Client: The target is bacterial 6-carboxy-5,6,7,8-tetrahydropterin synthase: MYELVIKSQFAAAHNLRNYGGECESLHGHNWLVEVFIRAEALGPGGMVLDFGILKKEAEGVLQTLDHKYLNDLPYFEKREPSSENIARYIYEALVEKLRPYHIKPYKVTAWESEGAGASYMGEER

The starting nanobody is: QVQLVESGGGLVRTGGSLRLSCAASGSISSENITKWYRQAPGLQREWIATIIDPEFTNYASSVEGRFTGSRENEETVYLYLNNLEPEDTAVYYCEVRDFVKKETYWGQGTQVTVSS

The two are predicted to dock like this:
Amino acid sequence: MYELVIKSQFAAAHNLRNYGGECESLHGHNWLVEVFIRAEALGPGGMVLDFGILKKEAEGVLQTLDHKYLNDLPYFEKREPSSENIARYIYEALVEKLRPYHIKPYKVTAWESEGAGASYMGEER
Amino acid sequence: QVQLVESGGGLVRTGGSLRLSCAASGSISSENITKWYRQAPGLQREWIATIIDPEFTNYASSVEGRFTGSRENEETVYLYLNNLEPEDTAVYYCEVRDFVKKETYWGQGTQVTVSS
Repeated sequence: MYELVIKSQFAAAHNLRNYGGECESLHGHNWLVEVFIRAEALGPGGMVLDFGILKKEAEGVLQTLDHKYLNDLPYFEKREPSSENIARYIYEALVEKLRPYHIKPYKVTAWESEGAGASYMGEER
Repeated sequence: QVQLVESGGGLVRTGGSLRLSCAASGSISSENITKWYRQAPGLQREWIATIIDPEFTNYASSVEGRFTGSRENEETVYLYLNNLEPEDTAVYYCEVRDFVKKETYWGQGTQVTVSS
């Protein structure tokens, strides 16, 4: 079993409505994003996937979030733009971006700060 | 009681450009969101842009690449309209939401008319 990890980041603004609360404060964050890929076998060049490809696809997904007010994006219209839902958004977008390479992300983690991160690992079925 | 005034609208030909401004009559907190909307006759008001600080901006797909927002200061925001088409004809409104004062302000709008 092999695992690849890449890191990238984006900056965005959001506000969350907690249960029973009015609007939460408007916050800007720099999210550190980790993308994990797992495979049992290696492909061409002794690689699971070229890091350049993985990084390019991941950064392409992050550009859809970068320098945005997340609450106005369609995906977040009915979902709070929490770190959990951000991680899910990135995961699901990468599933589609990596389909031509016949590989899926194992996990995406979005860190809203050094000490606070949320992950989405998809459905295991 | 803050008032917003949009200005810079007018008549332009297809392919032309305009700069709209949204100016507040009083102080706006640094923690604020400015949004632009437009409303063509007989249609619902359409969101077209969101501007938070100079750093964070969103645009509707119908205007992305043609319209650009910028902030001069907390009280003044611009919307640059480029490559205008007749379908862009509408009254353009700005909305400012102040997250510190917990107030939302609207302007009365400025007319943009794009001739064929």

Consultant: Every structure here is a prediction, and effects on binding come from scoring those modelled interfaces, not from measurement.

Client: Numbering sequentially along each chain, the first step is K35R in the binder's CDR1. What happens?

Consultant: It is predicted to improve binding and becomes the incumbent, the design that further replacements build on. Lysine and arginine both form a salt bridge with target D72, but arginine's broader charged group may meet the carboxylate more comfortably. Binder T50 also gains packing against D72, while binder E55 eases off target H67.

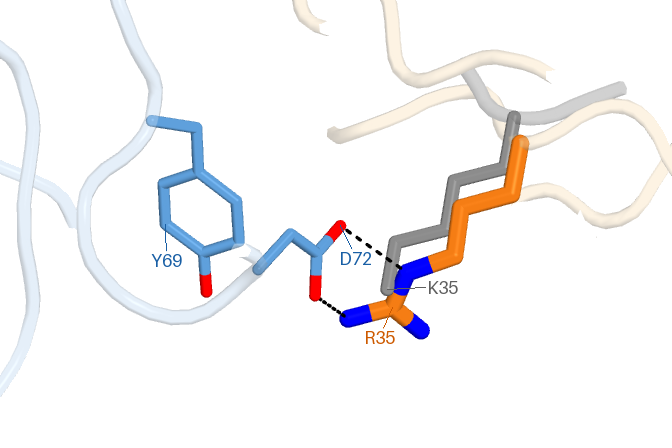
K35R is shown with the old side chain gray, the new one orange, and target Y69 and D72 blue. Here and below, any dashes link polar atoms that lie close in one sampled model; a bond that most other predictions lack is treated as absent in the text.

Client: What about T50R, in CDR2?

Consultant: That is far inferior by the score. Threonine rests against target Y69 and D72 and hydrogen-bonds to the latter. With arginine no reliable pose emerges, which suggests too little room for a long side chain, despite the nearby acid.

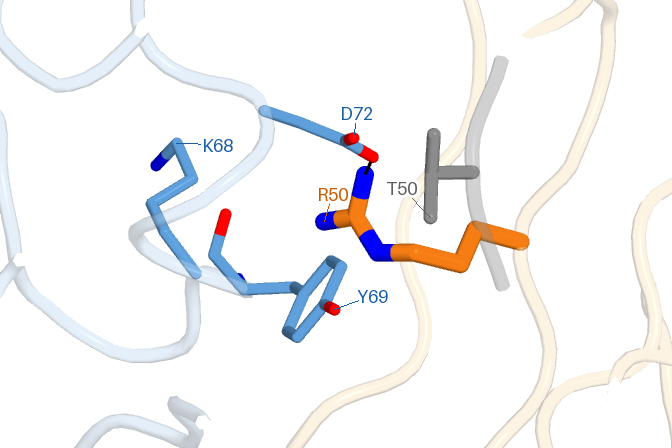
T50R is shown beside target K68, Y69 and D72.

Client: And E55T, in the same loop?

Consultant: Predicted binding is essentially unchanged, so the incumbent stays. Glutamate only grazes target A11 and H67, and threonine grazes just H67, so there seems little to lose.

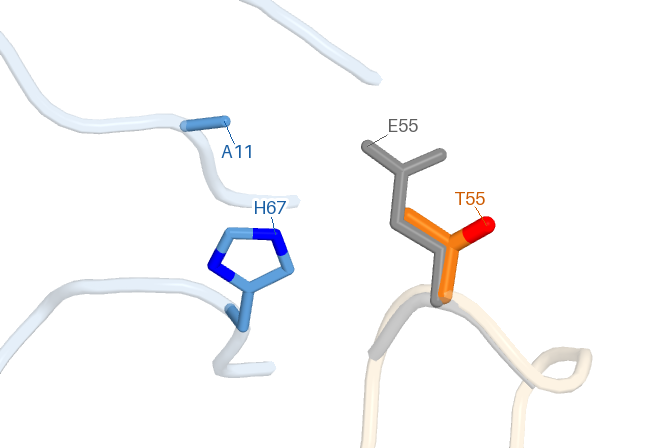
E55T appears with target A11 and H67.

Client: How does F56N fare?

Consultant: It is predicted to impair binding. The phenylalanine spans target strand residues A11, A12 and A13 and loop residues H67 and K68. Asparagine keeps only H67, and binder I52 loses its contact with target L26. A small polar group probably cannot cover the surface that the ring does.

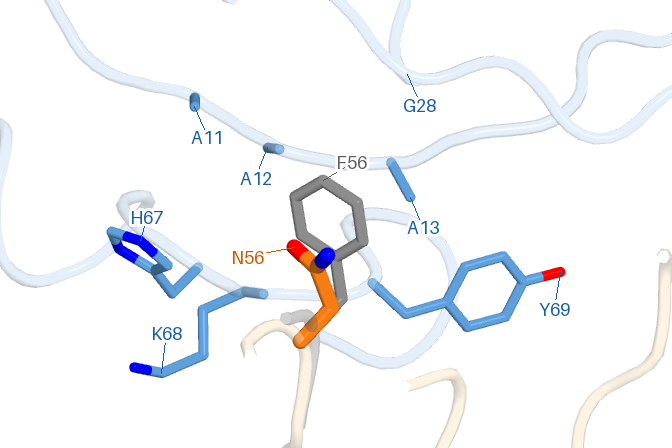
F56N is drawn among target A11, A12, A13, H67 and K68.

Client: What does N58E do?

Consultant: By the score it is far inferior. This CDR2 asparagine lies against target K68 and Y69 and hydrogen-bonds to the Y69 backbone, whereas the glutamate variant cannot be placed with confidence. Glutamate lacks the amide's hydrogen-bond donor, and its charge may be unwelcome near target D72.

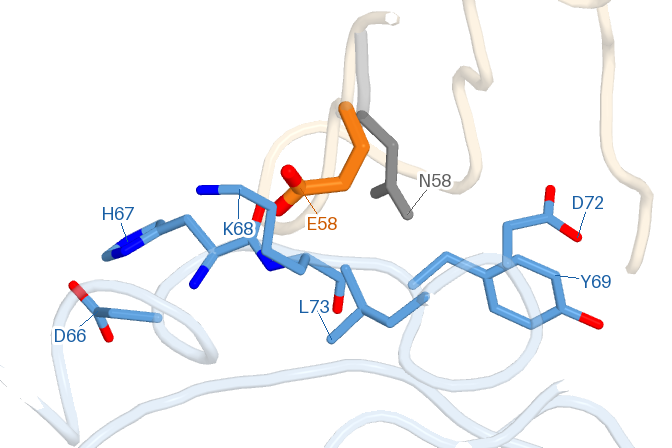
N58E is overlaid on the earlier design's pose, near target K68, Y69 and D72.

Client: And N58S at that position?

Consultant: Serine is also predicted to impair binding severely, leaving no dependable pose. Since it is neutral, charge alone cannot explain both results. More likely, asparagine's particular reach and amide geometry suit the backbone of target Y69.

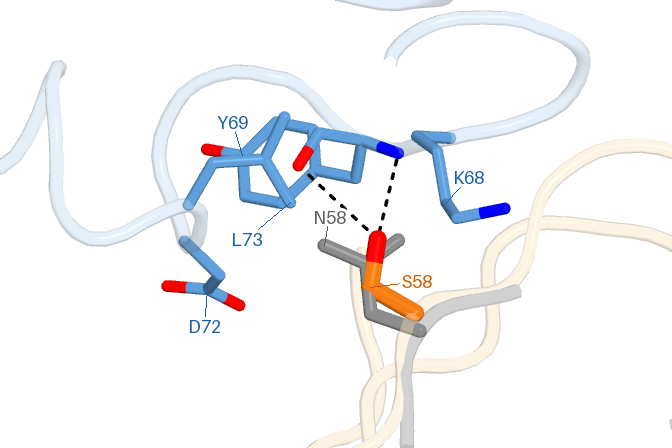
N58S is shown with target K68, Y69, D72 and L73.

Client: What comes of I52V, in CDR2?

Consultant: It is superior by the score and joins K35R in the incumbent. Valine touches target L26 and Y69 just as isoleucine does, and binder E55 settles back against target H67. Trimming one carbon may let the loop seat better while keeping the hydrophobic contact.

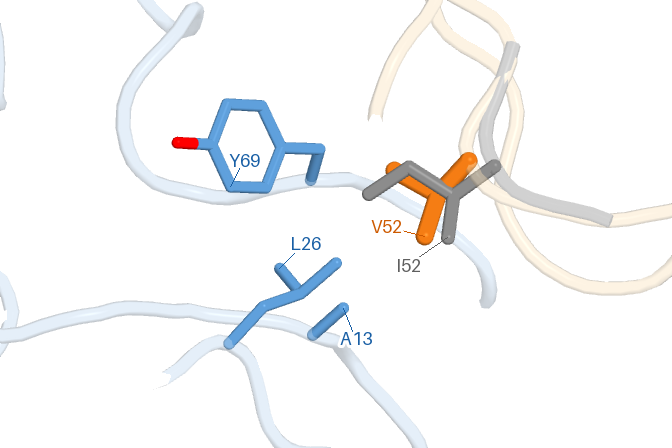
I52V appears beside target A13, L26 and Y69.

Client: How about E55L/N58P/F99M together?

Consultant: The combination is predicted to impair binding greatly. In the incumbent, E55 meets target H67, N58 bonds to the target Y69 backbone, and F99 in CDR3 covers target N15, E24 and L26. The variant has no trustworthy pose. Losing N58 is a plausible cause given the earlier steps, but the replacements are not separated here.

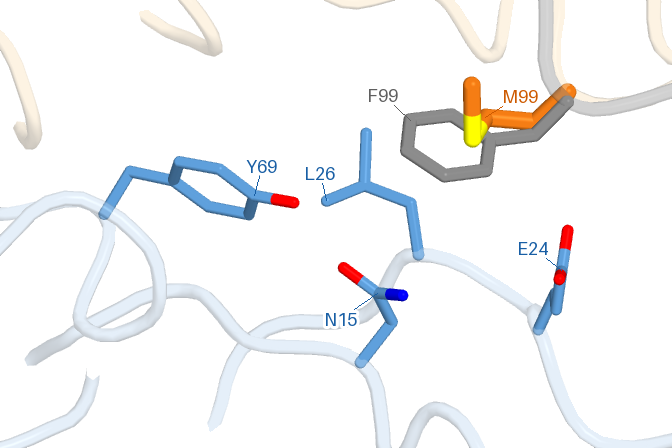
F99M is overlaid on the earlier design's pose, with target N15, E24, L26 and Y69.

Client: And N32Q/R35K/F99V?

Consultant: This set is far inferior by the score, and the pose shifts. Binder position 32 skims target L26 either way. Position 35 trades its salt bridge with target D72 for a hydrogen bond to the target H67 backbone, and V99 meets target L26 and Y69 but not N15 or E24. Binder T50 loses its hold on Y69 and D72, and new contacts from binder E31 to target S25 and L26 apparently do not compensate. No single replacement can take the blame.

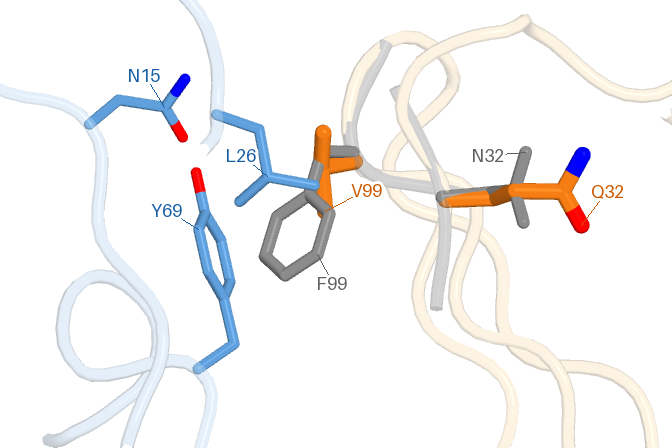
F99V and N32Q are shown near target N15, L26 and Y69, with the old binder laid onto the new pose.

Client: What is the effect of T57G?

Consultant: It is predicted to impair binding, although the main-chain hydrogen bond between this CDR2 residue and target H67 survives. The losses are next door: binder E55 no longer presses on H67, nor binder F56 on target K68. Glycine's flexibility may loosen the segment that positions them.

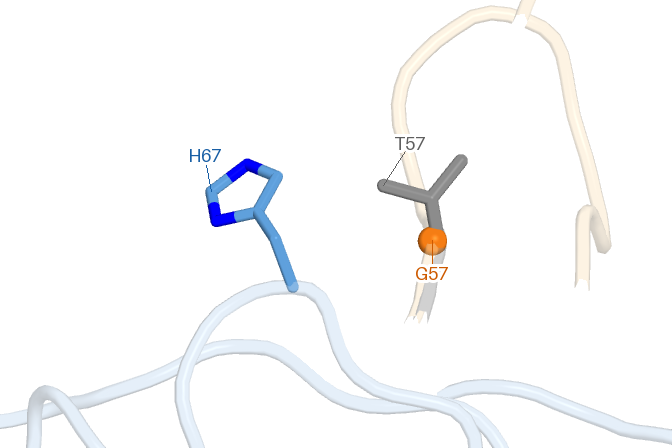
T57G is drawn next to target H67.

Client: What happens with I33L/V52W/F56Y?

Consultant: The result is far inferior by the score. The incumbent's I33, in CDR1, and V52 both nestle against target L26 and Y69, while its F56 covers the patch around target A11 to A13. The variant finds no convincing placement. Tryptophan may be too bulky where valine fits, though the other replacements could contribute.

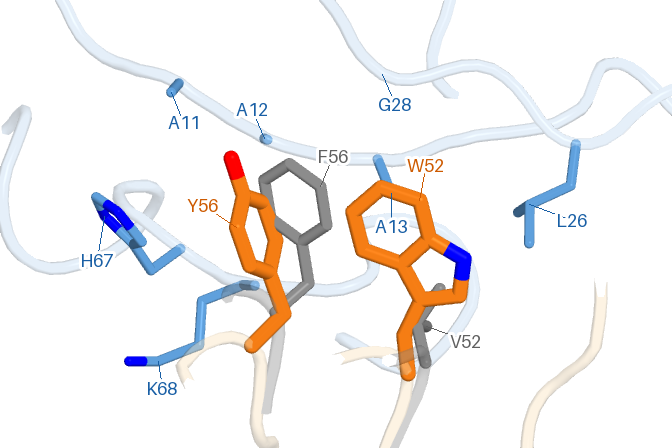
F56Y and V52W appear with target A11, A12, A13, L26 and H67.

Client: And T50I?

Consultant: It is predicted to impair binding sharply, with no reliable pose. Isoleucine keeps threonine's branching but is larger and lacks the hydroxyl that bonds to target D72. Together with T50R, this suggests that the position needs a small polar side chain.

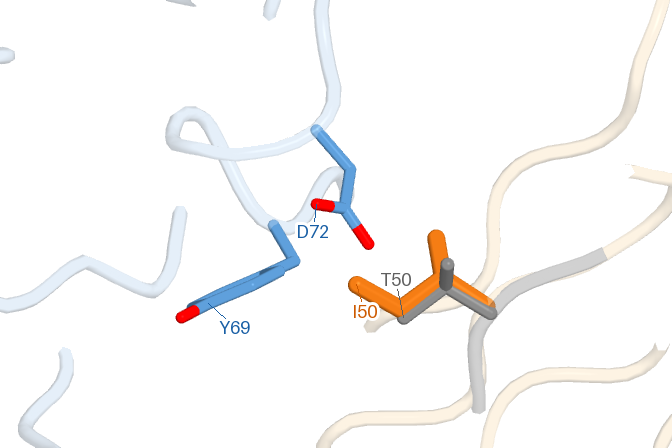
T50I is overlaid on the earlier design's pose, beside target Y69 and D72.

Client: How does I33T/V52A/R97T compare?

Consultant: It is much inferior to the incumbent by the score, and its pose is uncertain. It shrinks both binder side chains that share target L26 and Y69, and removes the CDR3 arginine that forms a salt bridge with target E24. Lost hydrophobic packing, lost charge pairing or both could be responsible.

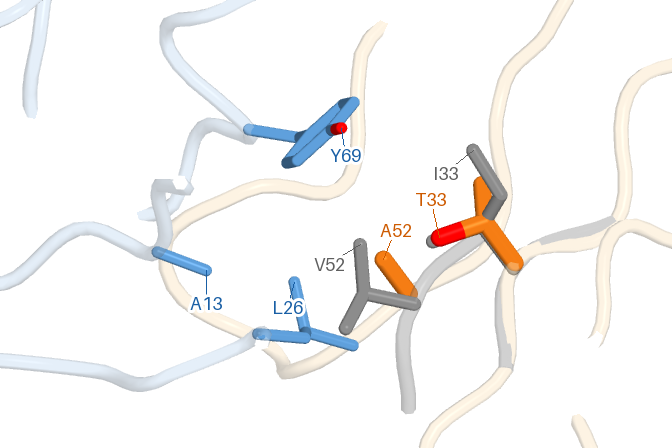
I33T and V52A are overlaid on the earlier design's pose, near target A13, L26 and Y69.

Client: What about E31S, in CDR1?

Consultant: It is about level by the score and is not kept. Glutamate brushes target S25 and L26, while serine makes a hydrogen bond to the L26 backbone. An added bond need not bring a net gain, perhaps because it replaces bonds to water.

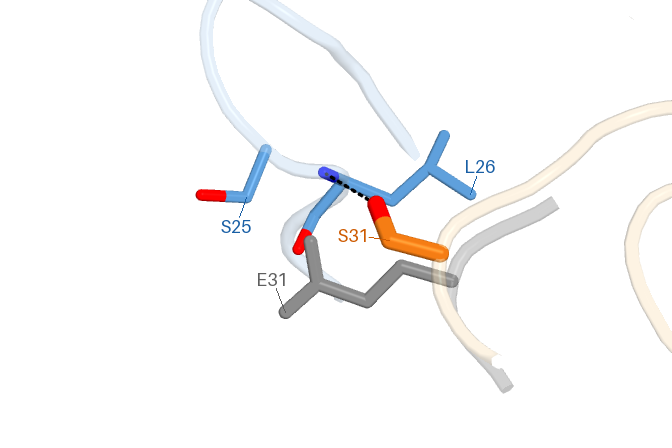
E31S is shown beside target S25 and L26.

Client: And N58E again, now with V52 in the binder?

Consultant: Once more it is predicted to impair binding heavily. No credible pose replaces asparagine's contacts with target K68 and Y69, so the preference holds in both backgrounds.

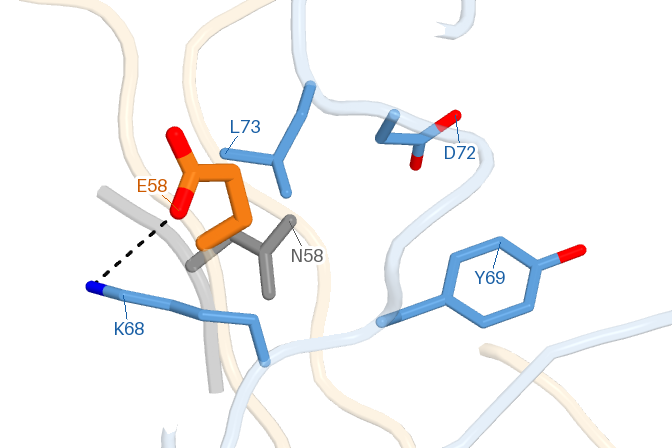
N58E appears with target K68, Y69, D72 and L73.

Client: What does E31S/P54D/E55R give?

Consultant: It is predicted to improve binding and becomes the incumbent. Binder S31 again bonds to the target L26 backbone, and position 54 has no consistent target contact before or after. R55 only brushes target A11 and H67, where E55 leans on H67, and binder F56 extends its contact to target G28. Since E31S alone is neutral, the CDR2 replacements probably contribute, perhaps by adjusting the loop, but the contacts do not settle how.

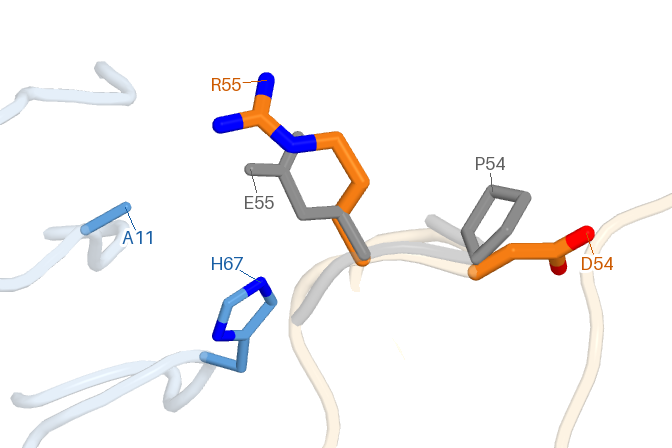
E55R and P54D are drawn with target A11 and H67.

Client: Which design is best overall?

Consultant: That one, carrying E31S/K35R/I52V/P54D/E55R. It is far superior to the start by the score, and its interface is predicted with confidence: QVQLVESGGGLVRTGGSLRLSCAASGSISSSNITRWYRQAPGLQREWIATIVDDRFTNYASSVEGRFTGSRENEETVYLYLNNLEPEDTAVYYCEVRDFVKKETYWGQGTQVTVSS

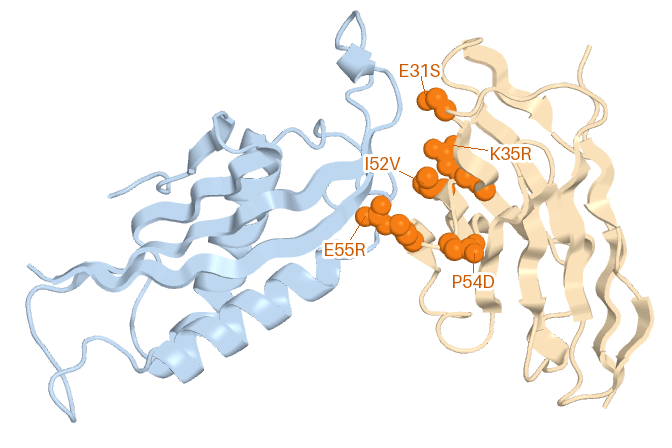
The whole final complex shows the target in pale blue and the binder in pale orange, with side chains that differ from the start as orange spheres.

Client: So what does this target want from a binder?

Consultant: The predictions favor an interface carried mainly by CDR2. Around target Y69 and D72 they prefer precise polar partners on the binder: threonine at 50, asparagine at 58, and arginine over lysine at 35. They favor phenylalanine at 56 across the target's alanine-rich strand, with threonine rather than glycine at 57 pairing with the target H67 backbone.

The hydrophobic patch of target L26 and Y69 appears to suit modest branched side chains, binder I33 and V52, with F99 alongside on L26, although 33 and 99 change only in combinations. Binder positions 31, 54 and 55 allow more latitude. The predictions argue against a larger side chain at 50, replacing N58, swapping the ring at 56 for a small polar group, and combinations that greatly enlarge or shrink the hydrophobic side chains.